Shaping a minibinder against an IDEAL domain-containing protein

A surface built from beta strands poses a problem of fit: a helical binder must cover its oily side chains while accommodating the polar and charged groups around them. The target here, an IDEAL domain-containing protein from an unclassified Ammoniphilus, offered such a surface to a 65-residue minibinder. All structures and outcomes below were predicted by computation, and none was checked in the laboratory.

Target sequence: MDKPINVKGVCNKFIGKFREEDWETIAELGKSTKKLQVKKIETKKNKGLVITSSHGVLNLYAQKEGPGTVTGSLFLMGNSVSDIIKQPIWKVFHTAAHSFESNAVINFYPAEGEAIEYRQGLISREPGTVDPKLQAQIDEFLKQHRIDYLLEKLQSALHHRDQFEINWLKQELSYTIGGLAANH

Starting binder: MTPKEKLEEMFRTFFGDDDDDDNYFKQLFKYLIDHFDEISEDYDEEFQQFFKNFFKFIFVEYLLQ

Computed backbone of the complex, before any changes:
């Protein structure tokens, strides 16, 4: 089995402005796109669209009486960034980010989750600056993912008795948690 | 333990004591676990581990709501 080479997948997120007609337009786009499945999930307080393919998952989520935002979360596999952005589910994600006037942050995470390369892209109807409140929400989301990643790596390092990695990971966790804990 | 079994264990850990079926993230995770084999049928363990990390992304969203 050939090993994956450059980019195995992405986890991307946008936060945008919720509009019911844009929501319905994206739902129809997902349903009319070949090889995509659309599942609506609705509760008393929340609603979402779960769009799936054989290569990934897109979840669009909104609170019915919340701040008037929609969050789009994408997981998508591919052999390179070029291959990923050509996939139908990526096009739905990108269209949704644009339709909801998102100040999206685009991040590319390796499948192993170690090489932390943060790349920020702006996806919007009109060019604009990143809203500091939206950026803070995105940063908080990414910080929690980093803590989980570091804990998994520490567990693996402890299992393999890799003392150099253990010490490095403990230091990284302490630094990350210390900064985050100050906000609680 | 298979990747799917690990996800099922996570689901029980976070939602096992939750009787409220009107929980959006509980329904979302249940749906994704039930369709895990359809999404991952052609991919190796590396994809399944990455898919588990996506669950954590969505779960952070749940904690922030």
């Amino acid at each position: 089995m050939d090993k994956p080479i450059n980019v195995k997948g992405v986890c991307n997120k946008f936060i945008g402005k919720f509009r019911e007609e844009d929501w319905e337009t994206i739902a129809e786009l997902g349903k009319s796109t070949k090889k995509l499945q659309v599942k609506k999930i609705e509760t008393k307080k929340n609603k979402g669209l779960v769009i799936t393919s054989s290569h990934g998952v897109l979840n669009l989520y909104a609170q019915k009486e919340g701040p008037g935002t929609v969050t789009g979360s994408l997981f998508l596999m591919g052999n390179s960034v070029s291959d990923i952005i050509k996939q139908p589910i990526w096009k739905v994600f990108h269209t949704a980010a644009h339709s909801f006037e998102s100040n999206a942050v685009i991040n590319f995470y390796p499948a192993e989750g170690e090489a932390i390369e943060y790349r920020q892209g702006l996806i919007s109807r009109e060019p604009g600056t990143v809203d500091p409140k939206l950026q803070a929400q995105i940063d908080e989301f990414l910080k929690q993912h980093r803590i989980d990643y570091l804990l998994e790596k520490l567990q693996s390092a402890l299992h393999h008795r890799d003392q150099f990695e253990i010490n490095w990971l403990k230091q990284e966790l302490s630094y990350t948690i210390g900064g985050l804990a100050a906000n609680h | 333990m298979t990747p799917k079994e690990k996800l099922e264990e996570m689901f029980r850990t976070f939602f096992g004591d939750d009787d409220d079926d009107d929980n959006y993230f509980k329904q979302l995770f249940k749906y994704l676990i039930d369709h895990f084999d359809e999404i991952s049928e052609d991919y190796d363990e590396e994809f399944q581990q990455f898919f588990k990390n996506f669950f954590k992304f969505i779960f952070v969203e749940y904690l922030l709501q």

Each step made one or more substitutions in the parent, the best binder up to that point, and was compared with it.

The first step was Y43S, in a binder loop where the tyrosine hydrogen-bonded to target H55 and the backbone of S54. With Y43S, the predicted hold on the target was about unchanged, and the parent stayed. The serine found no lasting partner, although binder I39 reached target T52 and binder F47 reached H55. The lost hydrogen bonds were apparently dispensable or compensated.

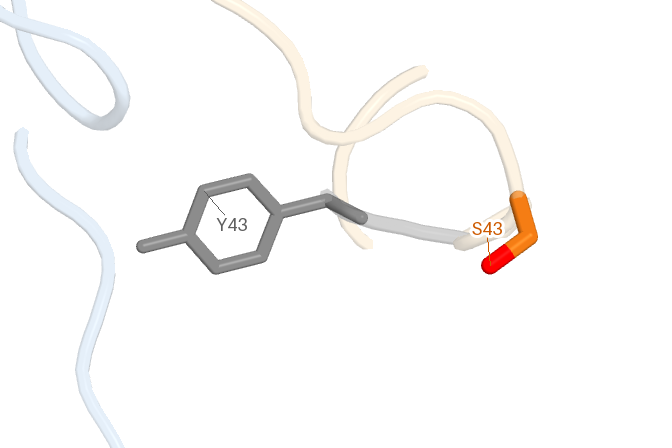
Y43S with the old binder overlaid on the new pose, the old side chain gray and the new one orange; target residues, blue in these close-ups, are too distant to appear here. Dashes in these pictures mark polar contacts in a single prediction; a bond that most other predictions lack is treated as absent in the text.

Next came L28F, Y43L, F47Q and F50K. Binder L28 lay against target I41, V50 and N59, and Y43 bonded to S54 and H55; F47 covered target F75 and M77, and F50 covered V10 and F75. After these substitutions, the predicted affinity was higher, and the variant became the parent. In a shifted pose, F28 met target V50, V57 and N59, and L43 met S54. Q47 and K50 rested on target I5 and hydrogen-bonded to the backbone of K3 and I5, respectively. Long polar side chains plausibly suited this exposed backbone, though no single substitution could be credited.

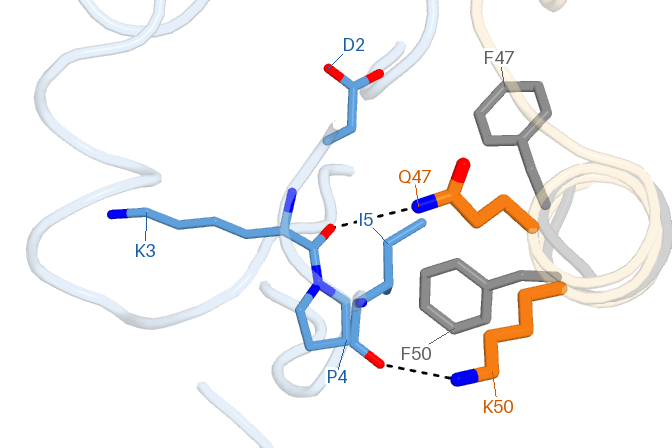
F50K and F47Q near target K3 and I5, with the old binder overlaid on the new pose.

K52A and Y62Q followed. Binder K52 had no persistent contact, while Y62 hydrogen-bonded to target N59 and S73 and leaned on F75. In this variant, the modelled hold was stronger, and both substitutions were kept. A52 stayed off the target. Q62 retained S73 and F75 and bonded to the side chain and backbone of target N12. An amide can both donate and accept hydrogen bonds, which may have suited N12, although the helix-favoring alanine could also have helped.

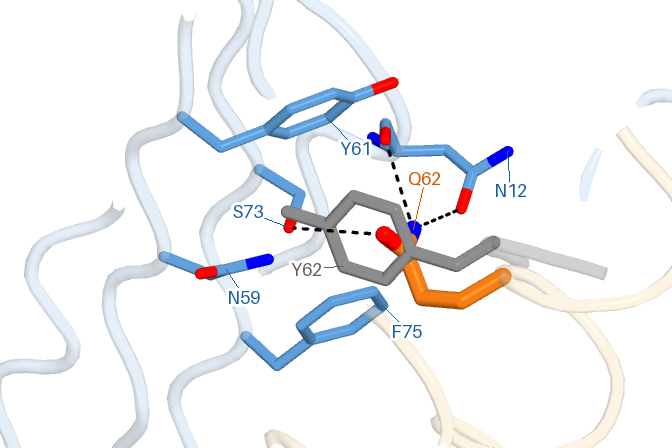
Y62Q among target N12, N59, S73 and F75.

F54L replaced a binder ring that touched target K8, V10, F75, L76 and M77. With F54L, the predicted hold tightened, giving a new parent. Leucine reached only K8, F75 and L76, so the gain did not come from wider contact. A smaller, still hydrophobic side chain probably fitted this spot more comfortably.

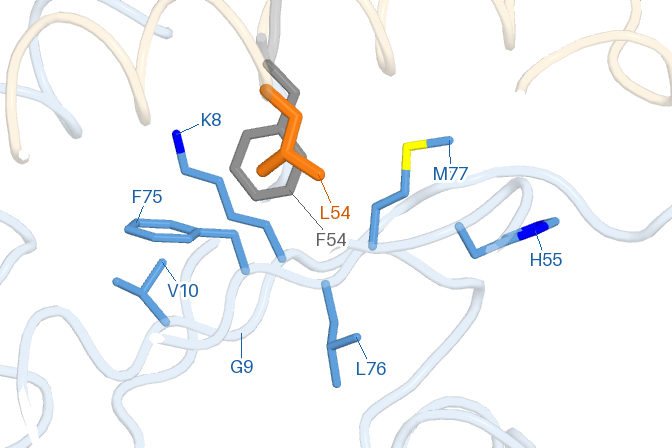
F54L beside target K8, V10, F75, L76 and M77.

The next step combined L32I, K56Q and Q62S. Binder L32 touched target V57, K56 had no regular partner, and Q62 engaged N12 and F75. After these substitutions, the computed affinity was far lower, and they were dropped. The pose moved, with I32 still on V57 and Q56 still free, but S62 lost the glutamine's contacts. Serine was likely too short to reach N12, though isoleucine's branching may also have disturbed the helix.

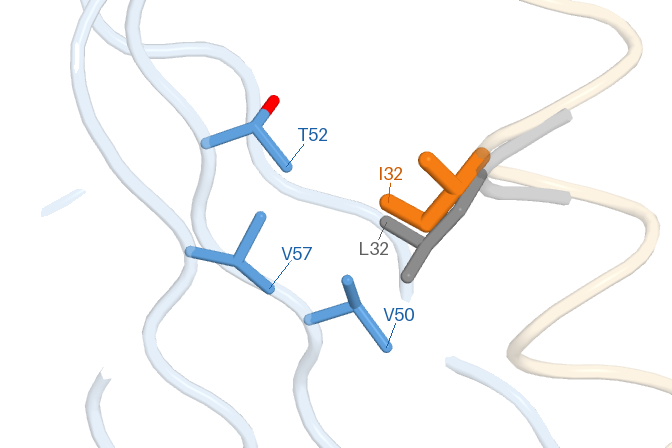
L32I near target V50, T52 and V57, with the old binder overlaid on the new pose.

D21E, N23D and F51L were then tried together. Binder D21 and N23 only grazed target T43, while F51 lay against S54, H55 and M77. In this variant, the predicted hold was stronger, and it became the parent. The loop residues still just brushed T43. L51 kept only M77, which binder L54 now touched too. Removing a ring beside a polar target loop may have let the helix settle, but the added negative charge could have contributed.

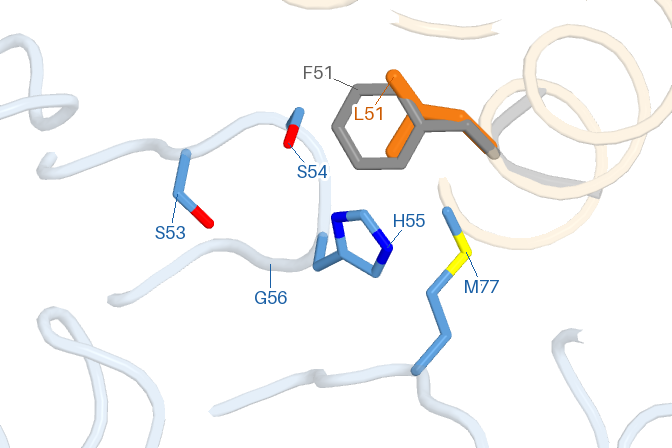
F51L beside target S54, H55 and M77.

E38D and L54F altered binder residues resting, respectively, on target Q37 and on F75, L76 and M77. With this pair, the modelled hold loosened greatly, and the parent was retained. D38 scarcely reached Q37, while F54 had the same partners as leucine. The contacts explained little, but the earlier gain from F54L alone suggested that the ring fitted poorly.

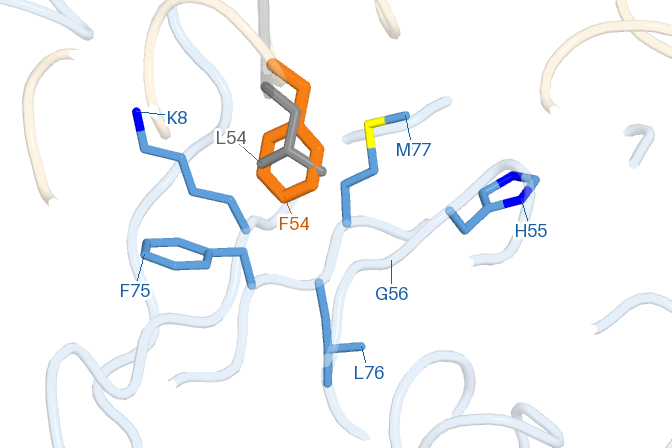
L54F beside target F75, L76 and M77.

F57W and Q62M came next. Binder F57 sat against target K8, V10 and F75, and Q62 bonded to N12 and touched F75. After these substitutions, the predicted affinity was lower, so neither was kept. W57 left V10 and F75, touching K8 and Y109, while M62 kept F75 but lost the bonds to N12. Both the bulkier ring and the missing amide were plausible costs.

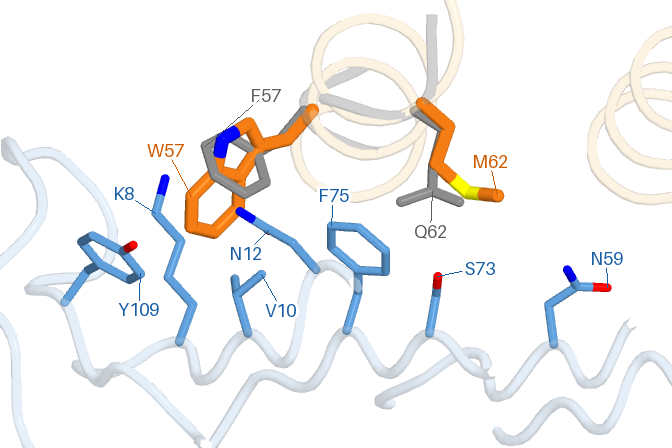
F57W and Q62M among target K8, V10, N12, F75 and Y109.

K50R changed the binder lysine that lay along target I5 and bonded to its backbone. In the K50R variant, the computed hold was weaker, and lysine stayed. Arginine touched I5 and M77 but lacked the hydrogen bond. Since the charge was preserved, the geometry of the side chain's tip probably mattered.

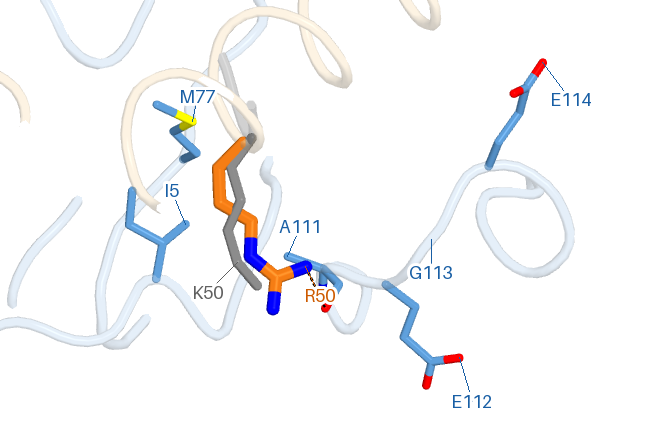
K50R near target I5, M77 and E112.

Another step made I39T, L51F, I58F and V60L. Binder I39 touched target T52, L51 touched M77, and I58 touched V57 and F75, while V60 had no stable contact. With these substitutions, the predicted hold loosened sharply, and all were discarded. The pose changed: T39 only skimmed the target, F51 returned to S54 and H55, F58 traded V57 for S73, and L60 remained free. Binder E61 and Q62 both left target F75, suggesting that the added rings displaced the helix.

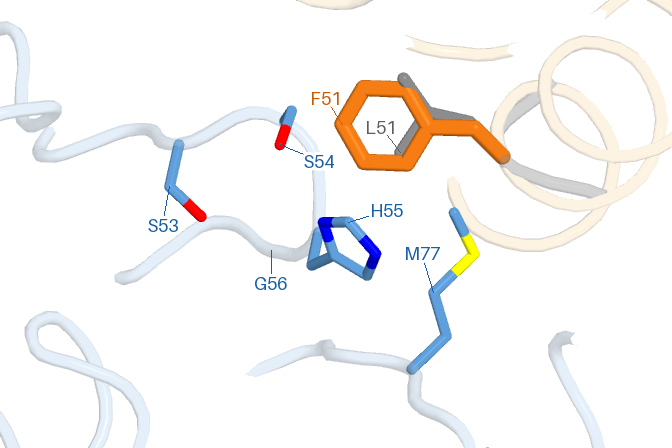
L51F near target S54, H55, G56 and M77, with the old binder overlaid on the new pose.

D22N and L32E replaced binder residues touching target K44 and V57, respectively. After this pair, the expected affinity was lower, and the parent stood. Yet new hydrogen bonds appeared, from N22 to the backbone of target K44, from E32 to T52, and from binder Y31 to Q37. These may not have repaid the cost of placing a carboxylate against oily V57 or removing one near K44.

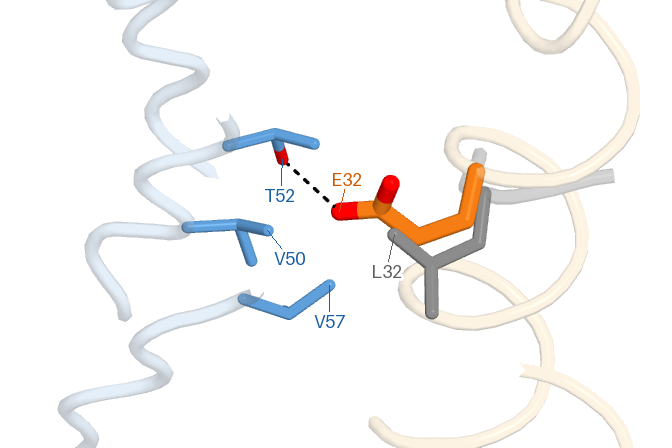
L32E beside target V50, T52 and V57.

D23Q, L43V, V60L and L64F followed. Binder D23 brushed target T43 and L43 rested on S54, while V60 and L64 had no consistent partners. In this variant, the predicted hold was weaker, and it was set aside. Q23 and V43 made only glancing contact. L60 and F64 reached target I177, outside the main site, and L60 also met I147. Meanwhile binder K50 lost its bond to target I5 and L54 left L76, losses that perhaps outweighed the peripheral gains.

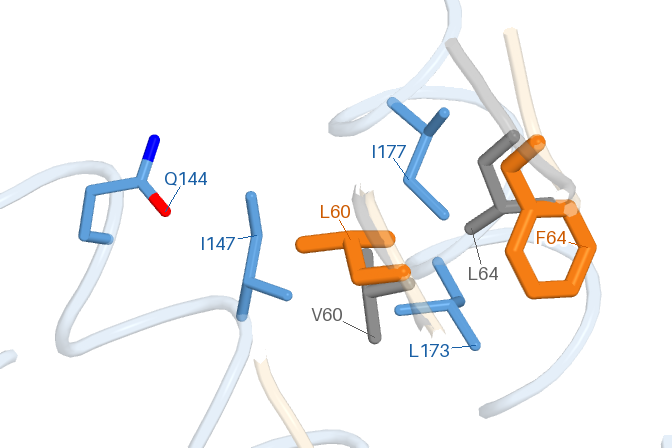
V60L and L64F near target I147 and I177, with the old binder overlaid on the new pose.

Then came E21R, L54A and K56L. Binder E21 grazed target T43, L54 covered F75, L76 and M77, and K56 was unengaged. With these substitutions, the modelled hold loosened greatly, and none was adopted. R21 still grazed T43 and L56 found target F141, but A54 kept only F75. The pose shifted, and binder F57 and E61 lost F75. Alanine was probably too small for the space leucine had filled, although it was not tested alone.

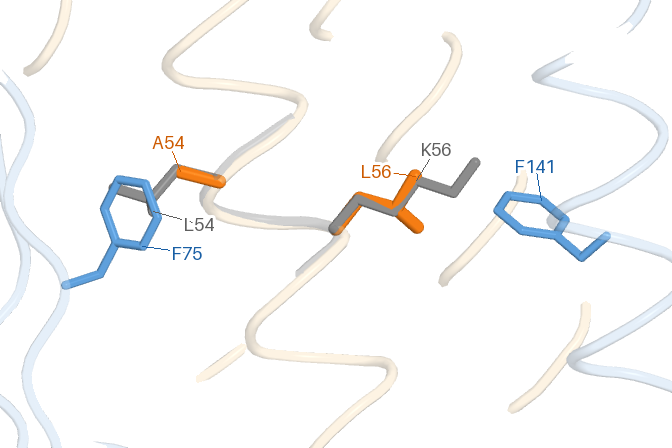
L54A and K56L with target F75 and F141, the old binder overlaid on the new pose.

Y31L and I58V shrank binder residues lying, respectively, on target K39 and V50 and on V57 and F75. After this pair, the predicted affinity was lower, leaving the parent in place. L31 added target I41 and binder E38 formed a salt bridge with K39, but V58 lost V57. As the pose moved, binder Q47 lost target I5 and K50 lost its bond there. The larger side chains may have kept the helices in register.

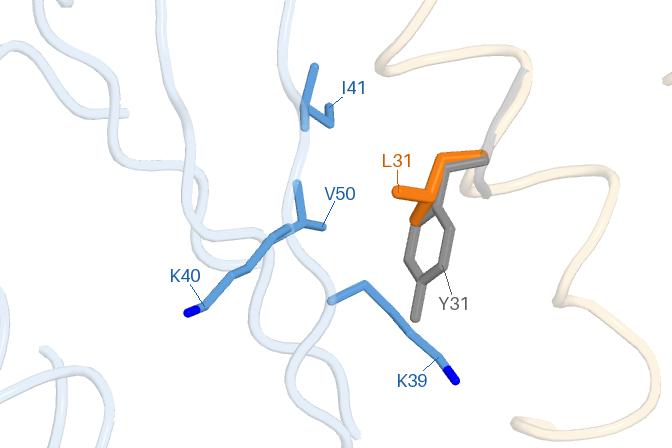
Y31L near target K39, I41 and V50, with the old binder overlaid on the new pose.

D22K, Y31F, L43M and I58R were made together. Binder D22 touched target K44, Y31 touched K39 and V50, L43 touched S54, and I58 touched V57 and F75. In this variant, the predicted hold was far weaker, and it was rejected. No reliable binding arrangement emerged, so new contacts could not be assigned. Arginine in the hydrophobic center and lysine beside target K44 were reasonable suspects.

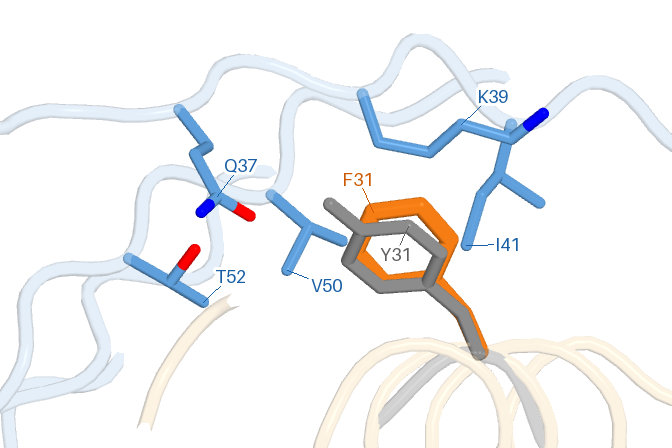
Y31F near target K39, I41 and V50, with the variant overlaid on the parent's pose.

The best binder overall carried D21E, N23D, L28F, Y43L, F47Q, F50K, F51L, K52A, F54L and Y62Q. It was predicted to bind far better than the starting design, with a confidently modelled interface.

Its sequence: MTPKEKLEEMFRTFFGDDDDEDDYFKQFFKYLIDHFDEISEDLDEEQQQKLANLFKFIFVEQLLQ

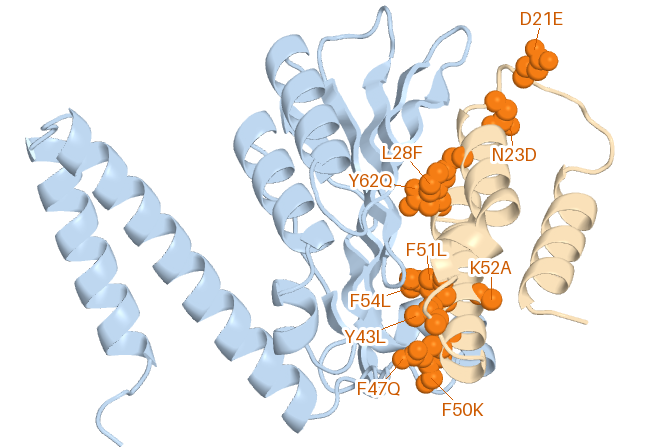
The whole final complex, with the target pale blue, the binder pale orange and the side chains that differ from the start as orange spheres.

The predictions favored a hydrophobic center of carefully matched size. On the binder's second helix, aromatic Y24, F28 and Y31, with L32, covered the strands around target I41, V50 and V57. On the third, leucines at 51 and 54, with F57 and I58, covered the region around target F75 and M77. At the edges, they favored polar side chains with the reach to hydrogen-bond: binder K50 to the backbone of target I5, and Q62 to N12. Only the preferences for leucine over phenylalanine at 54 and lysine over arginine at 50 were isolated; the rest came from combined substitutions. The predictions argued against extra bulk or hollows in the center, charges against target V57, and new peripheral contacts gained at the expense of the main site.